The target is the ribosomal processing cysteine protease Prp from Eubacteriaceae.

Target sequence: MITCNFQREDGMIKSLVVNGHSGYDDIGKDIVCAAVSTLTISAINGLLEYVKLEFYYKVNEDGFLEFRIPEIYDDKQFTKAKAILETLYLGLKSIEKEYESYVKVVG

Starting nanobody, numbered sequentially along the chain: QVQLVESGGGLVQSGDSLRLSCTASGRTSSIILMGWYRQAPGKRRELVADIFFAGLTNYADSVKGRFTISRDNTKDTVYLQMNSLKPEDTAVYYCNAFSLREMRLYWGKGTQVTVSS

Backbone model:
Amino acid sequence: MITCNFQREDGMIKSLVVNGHSGYDDIGKDIVCAAVSTLTISAINGLLEYVKLEFYYKVNEDGFLEFRIPEIYDDKQFTKAKAILETLYLGLKSIEKEYESYVKVVG
Amino acid sequence: QVQLVESGGGLVQSGDSLRLSCTASGRTSSIILMGWYRQAPGKRRELVADIFFAGLTNYADSVKGRFTISRDNTKDTVYLQMNSLKPEDTAVYYCNAFSLREMRLYWGKGTQVTVSS
Repeated sequence: MITCNFQREDGMIKSLVVNGHSGYDDIGKDIVCAAVSTLTISAINGLLEYVKLEFYYKVNEDGFLEFRIPEIYDDKQFTKAKAILETLYLGLKSIEKEYESYVKVVG
Repeated sequence: QVQLVESGGGLVQSGDSLRLSCTASGRTSSIILMGWYRQAPGKRRELVADIFFAGLTNYADSVKGRFTISRDNTKDTVYLQMNSLKPEDTAVYYCNAFSLREMRLYWGKGTQVTVSS
């Protein structure tokens, strides 16, 4: 199972931890892993390339990815980051609904 | 499904420079992070620098201002430019890469860097 754990402060998504493996199919054939990773990469690209927002990130060997959003003081940058992060959350919730035994979204 | 090959290690004198390279091959499309760790005898493996696929970098405090990590996405290759080398930089340097789709960290076999006084 992949767990996507969102932490929020005052309604703003401040961090995401993606942990585990779906177990839906073999590595390389797992459409659930592909869907989660594509949405996550797309959101990260949007934050870095479009919003120009640098953030903290960490990975490990146990199938762990964390990223955390710094405090955002510019209103335009804040709005853009929020839209990207909320779109990611909604996309992951849709995958969770389709693949309940393989993906869990928390937060 | 990913292989990492390091090169560029060697024996140098204090104050010299070295450039390490690491090329990823195999299933590289979901690699979101590549970087370098090092391990001196009797010490834990520690992060030196890493670089996200979109250019965001992270450095250990001990190498800031002296080492520079960069990436050539056309070659799936990461570089570590090591300037002003010190005896304390002596270690085996390991390349790593994280695949988000596989949720897996891959390691190279390492390359020895030895800095004499």

All structures and effects on binding described here come from computed models of the complex, and none is measured.

The first candidate carries M103S in CDR3, where Met103 lies against target Val18, Asn19, Gly63 and Phe64 and hydrogen-bonds through its backbone to His21. Predicted affinity is far lower, and the parent sequence is kept. The model finds no reliable binding mode, probably because serine is too short and polar to cover the surface that methionine spans.

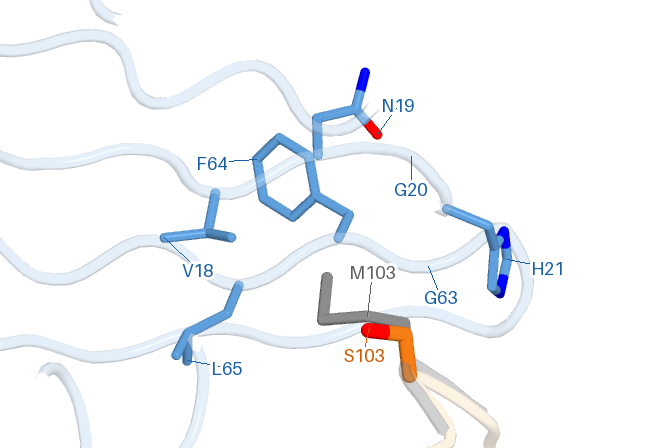
M103S overlaid on the parent pose near target Val18, Asn19, His21, Gly63 and Phe64, with the old side chain gray, the new one orange and target residues blue. Each close-up shows one of several predicted models, with close polar atoms joined by dashes; the discussion ignores those that don't recur across predictions.

A54Q changes a CDR2 alanine that rests on target Leu48. The swap is predicted to destabilize the complex greatly and is dropped. The nanobody cannot be placed with confidence, which suggests that a longer, polar side chain fits poorly against this helix.

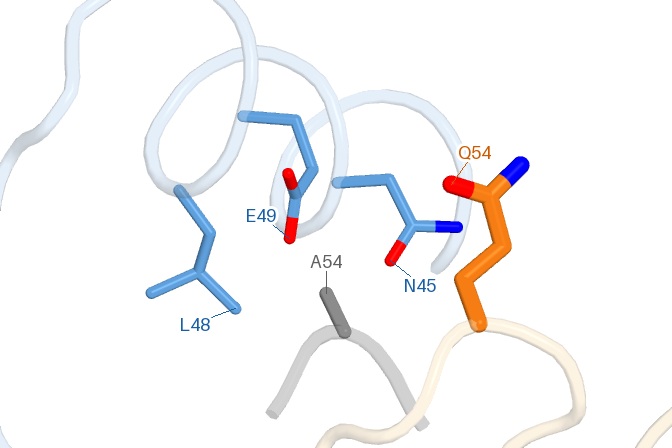
A54Q beside target Asn45, Leu48 and Glu49.

In D50T, the residue replaced is a CDR2 aspartate that both touches and hydrogen-bonds to target Tyr57. This candidate is much less likely to bind, by the model, and is set aside. No dependable pose emerges. Threonine can also form hydrogen bonds, but it may lack the reach and acceptor strength of the carboxylate.

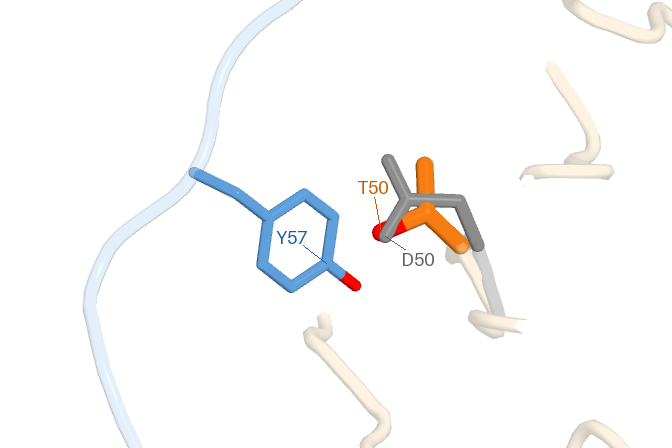
D50T overlaid on the parent pose, with target Tyr57.

T57A/R104K alters CDR2 Thr57, which only grazes target Tyr57, and CDR3 Arg104, which has no lasting contact with the target. The pair is superior by the score and becomes the parent sequence. Ala57 and Lys104 remain as peripheral as the residues they replace. Elsewhere, binder Arg101 gains target Cys33, Phe52 loses target Ile44, and Glu102 loses target Ile27 and its backbone bond to His21. These shifts do not explain the gain, and neither swap can be credited alone.

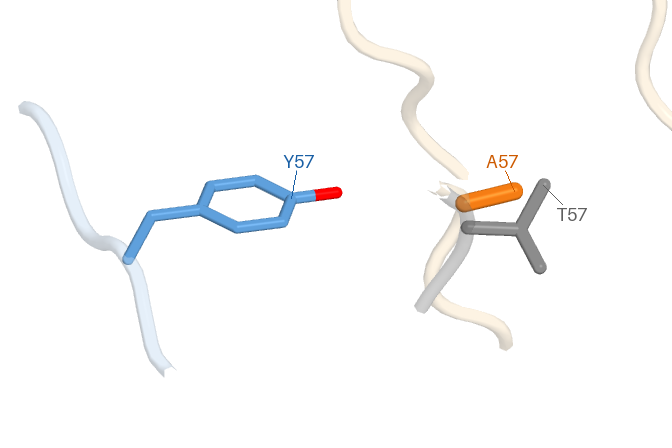
T57A next to target Tyr57.

N58Q lengthens a CDR2 asparagine that lies against target Tyr57 and hydrogen-bonds to it. The change is computed to be favorable and is carried forward. Gln58 still packs on the tyrosine, and the hydrogen bond now comes from the binder's backbone. The extra methylene may allow a more comfortable fit along this target strand.

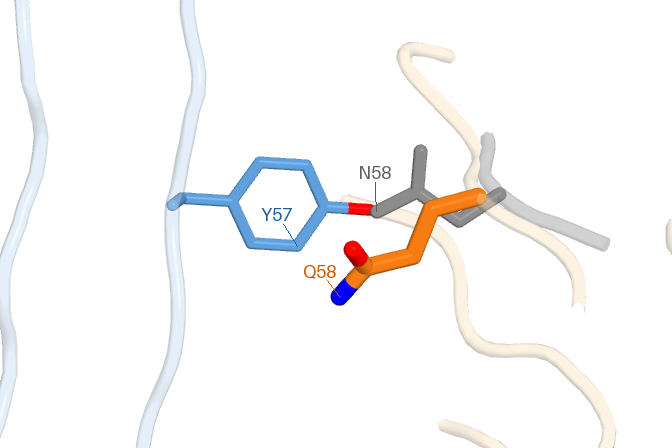
N58Q with target Tyr57.

S30G removes the side chain of a CDR1 serine that makes no consistent contact with the target. Predicted affinity is essentially unchanged, so the parent sequence stays. Gly30 is also out of contact. In CDR3, Phe98 picks up target Gly63, while Arg101 loses target Cys33 and Met103 loses target Phe64, apparently with little net effect.

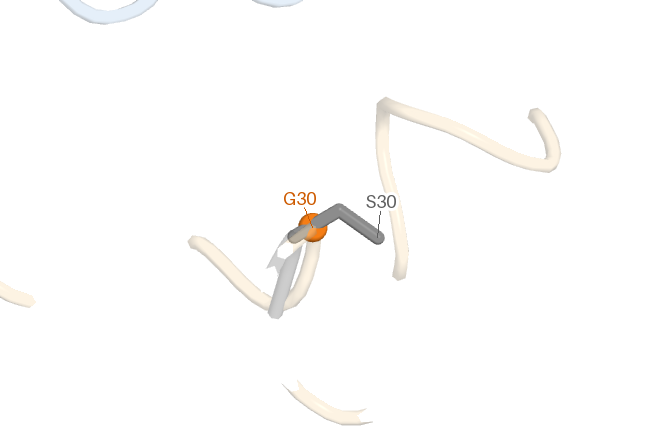
S30G, with no target residue close enough to be drawn.

L33E/F52Y changes CDR1 Leu33, which contacts target Tyr57 and Val59, and CDR2 Phe52, which contacts target Phe55 and Tyr57. The candidate is far inferior by the score and is discarded. Its placement on the target is uncertain. Both swaps bring polar groups into a largely hydrophobic contact, where shedding water would be costly, but their separate effects are unknown.

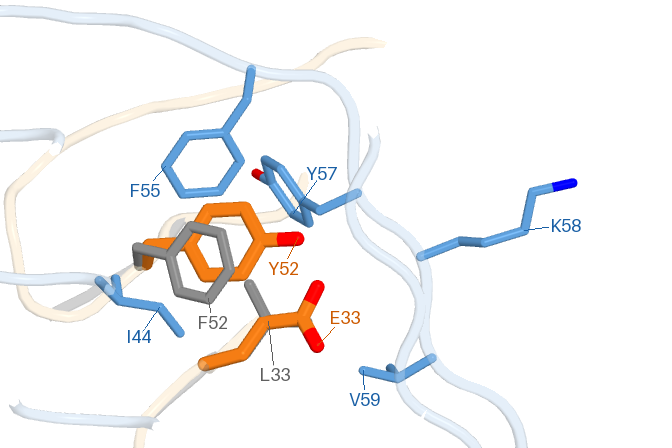
L33E/F52Y overlaid on the parent pose, with target Ile44, Phe55, Tyr57, Lys58 and Val59.

L105M replaces a CDR3 leucine that sits against target Asn60 and Glu61. It is predicted to stabilize the complex and joins the parent sequence. Met105 keeps both contacts and also reaches target Val59, plausibly because its unbranched side chain extends farther along the strand. CDR2 gains packing too, with Phe52 meeting target Ile44 and Leu48, and Ala54 meeting target Glu49.

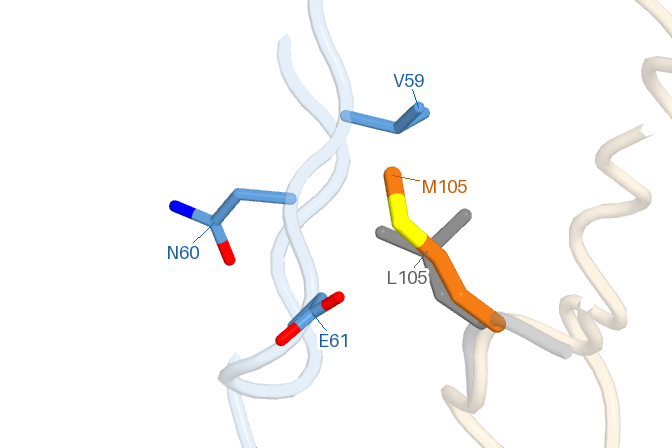
L105M alongside target Val59, Asn60 and Glu61.

The next candidate is L100R, at a CDR3 leucine lodged against target Ser37, Thr40 and Leu65. Its predicted affinity is much lower, and the leucine is retained. Arg100 touches Ser37 and hydrogen-bonds to Thr40 but no longer packs on Leu65. Binder Phe52 also loses target Phe55, and Arg101 loses target Ala34. The new bond seems poor compensation for putting a charge where a nonpolar side chain fitted between helix and strand.

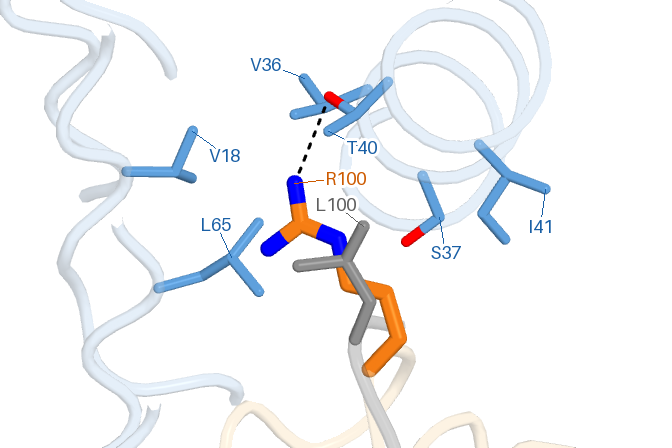
L100R among target Val18, Val36, Ser37, Thr40, Ile41 and Leu65.

Q58W/M105S revisits binder Gln58, which packs on target Tyr57 and bonds to it through the backbone, and Met105, which spans target Val59, Asn60 and Glu61. By the model, binding is far less likely, and neither swap is kept. No trustworthy pose is obtained. Tryptophan may crowd the tyrosine and serine may fall short of the methionine's contacts, so either or both could be responsible.

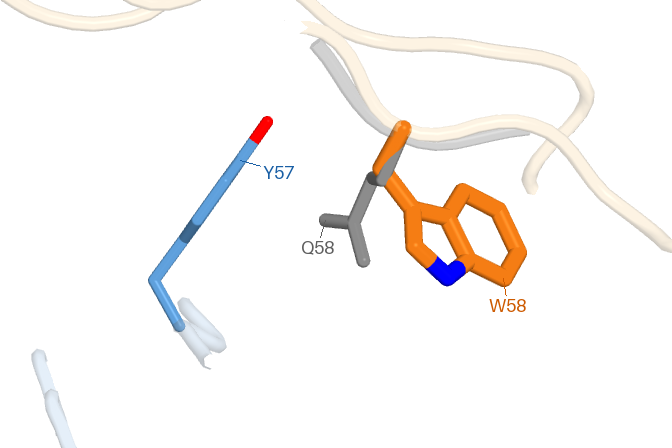
Q58W overlaid on the parent pose, with target Tyr57.

L33N, on its own, replaces the CDR1 leucine that covers target Tyr57 and Val59. The swap is computed to be strongly unfavorable and is rejected. Asn33 only brushes these residues. Other contacts rearrange, with binder Phe52 trading target Leu48 for Leu65 and framework Trp107 losing target Glu61. Asparagine is not far from leucine in shape, so lost hydrophobic packing is the likely cause, a reading that also fits the earlier candidate containing Glu33.

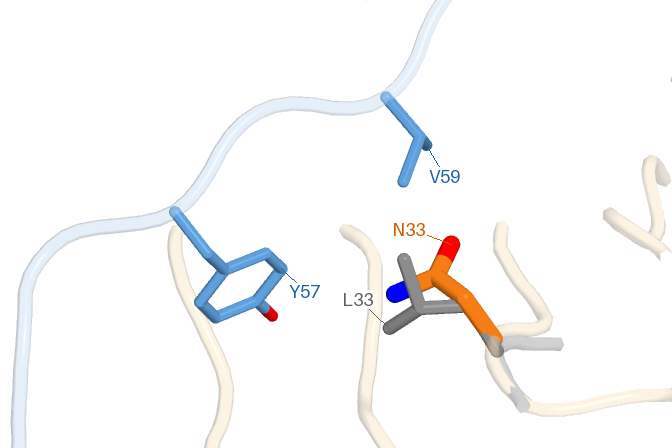
L33N facing target Tyr57 and Val59.

F53P changes a CDR2 phenylalanine that touched target Ile41, Ile44 and Asn45 in the starting design but has no persistent contact in the parent sequence. The candidate is more likely to bind, by the model, and becomes the new parent. Pro53 has no stable contact either, so the contacts offer no explanation. Proline may stiffen the loop that presents Phe52 and Ala54 to the target.

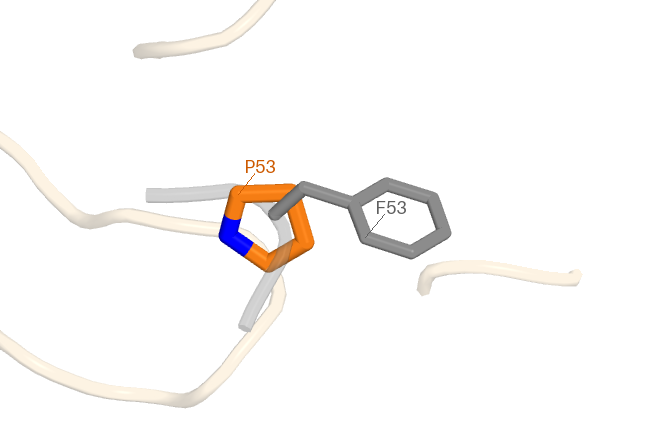
F53P, with no target residue near enough to be shown.

A57E puts an acidic side chain at binder Ala57, which is in only marginal contact with target Tyr57. Predicted affinity is markedly lower, and alanine stays. Glu57 makes no steady contact, and losing so faint a touch hardly accounts for the result. The charge or added length might disturb the neighboring CDR2 residues that hold the tyrosine.

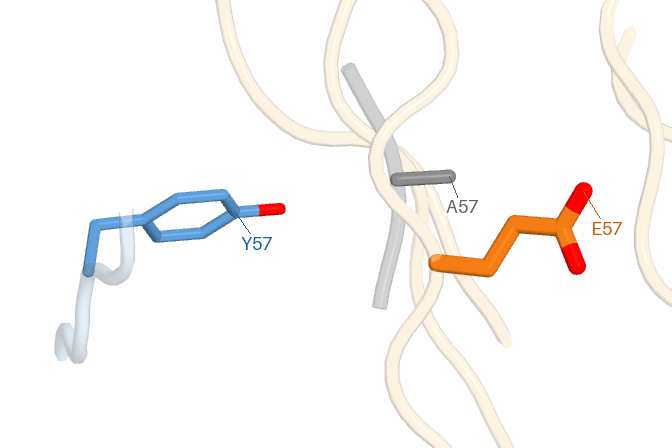
A57E near target Tyr57.

L100T returns to the CDR3 leucine that contacts target Ser37, Thr40 and Leu65. This swap is predicted to destabilize the complex severely and is not adopted. The model settles on no convincing arrangement. Threonine, being shorter and more polar, presumably leaves the site underfilled.

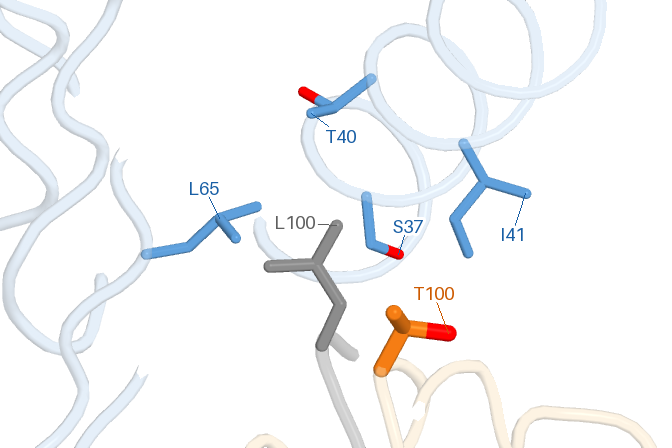
L100T overlaid on the parent pose, with target Ser37, Thr40, Ile41 and Leu65.

L100S places serine at the same position, where leucine meets target Ser37, Thr40 and Leu65. It is far inferior by the score, leaving the parent sequence unchanged. Ser100 touches target Ile41 and forms a backbone hydrogen bond to Ser37, but no longer packs on Thr40 or Leu65. Binder Phe52, Arg101 and Met103 lose target Phe55, Ala34 and Val18, respectively. Taken with the arginine and threonine variants, this suggests that the site needs nonpolar bulk more than hydrogen bonds.

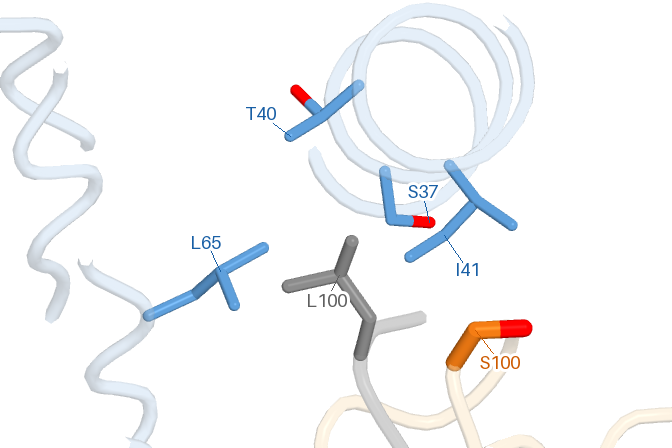
L100S with target Ser37, Thr40, Ile41 and Leu65.

I51R/L56F alters two CDR2 residues: Ile51, which scarcely reaches target Tyr57, and Leu56, which nestles among target Leu48, Glu54, Phe55 and Tyr57. The combination is computed to be highly unfavorable and is not kept. The nanobody shifts on the target, with Arg51 still peripheral and Phe56 touching only target Leu53 and Glu54. Binder Leu33 loses its packing on target Tyr57 and Asp50 its backbone bond to that residue, while framework Tyr37 gains a bond to the backbone of target Val59. The ring may be too bulky for the leucine's niche, although the arginine could also contribute.

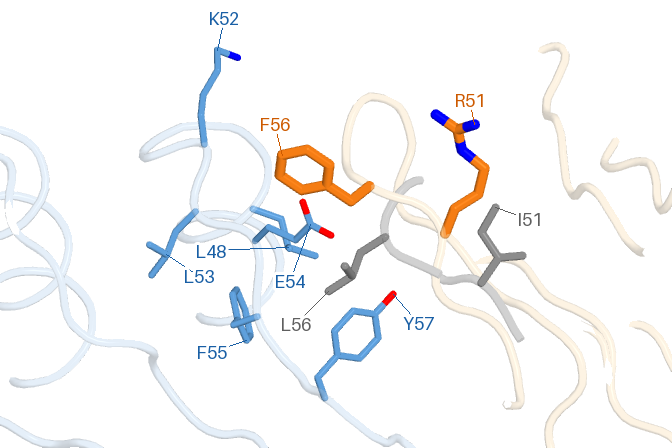
I51R/L56F with target Leu48, Lys52, Leu53, Glu54, Phe55 and Tyr57.

The best design overall carries F53P/T57A/N58Q/R104K/L105M. Its predicted affinity is far higher than that of the starting nanobody, and its interface is modelled with confidence.

Final sequence: QVQLVESGGGLVQSGDSLRLSCTASGRTSSIILMGWYRQAPGKRRELVADIFPAGLAQYADSVKGRFTISRDNTKDTVYLQMNSLKPEDTAVYYCNAFSLREMKMYWGKGTQVTVSS

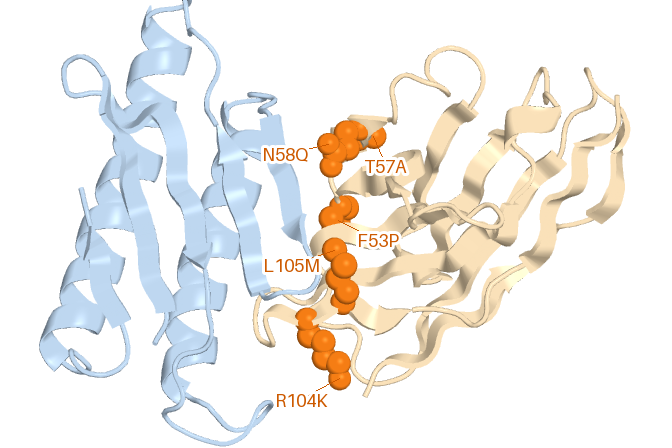
The whole final complex, with the target pale blue, the binder pale orange and side chains that differ from the start as orange spheres.

The predictions favor a binder that covers this target's helix and adjacent strands with well-fitted, mostly nonpolar side chains. Target Tyr57 is the hub, hydrogen-bonded by binder Asp50 and the backbone of Gln58 and surrounded by Leu33, Phe52 and Leu56. Aspartate is preferred to threonine at position 50, glutamine to asparagine at 58, and leucine to asparagine at 33. Ala54 offers a small side chain to target Leu48 and Glu49. In CDR3, the models favor leucine at 100 against target Ser37, Thr40 and Leu65, methionine at 103 over target Val18, Asn19 and His21, and methionine at 105 along target Val59 to Glu61. Proline at 53 is favored without a steady contact of its own.

The predictions argue against polar or charged replacements at binder positions 33, 100 and 103, even where a new hydrogen bond forms, and against glutamine at 54 or glutamate at 57. The case against tyrosine at 52, phenylalanine at 56, arginine at 51, tryptophan at 58 and serine at 105 is less certain, because each appears only in a paired swap.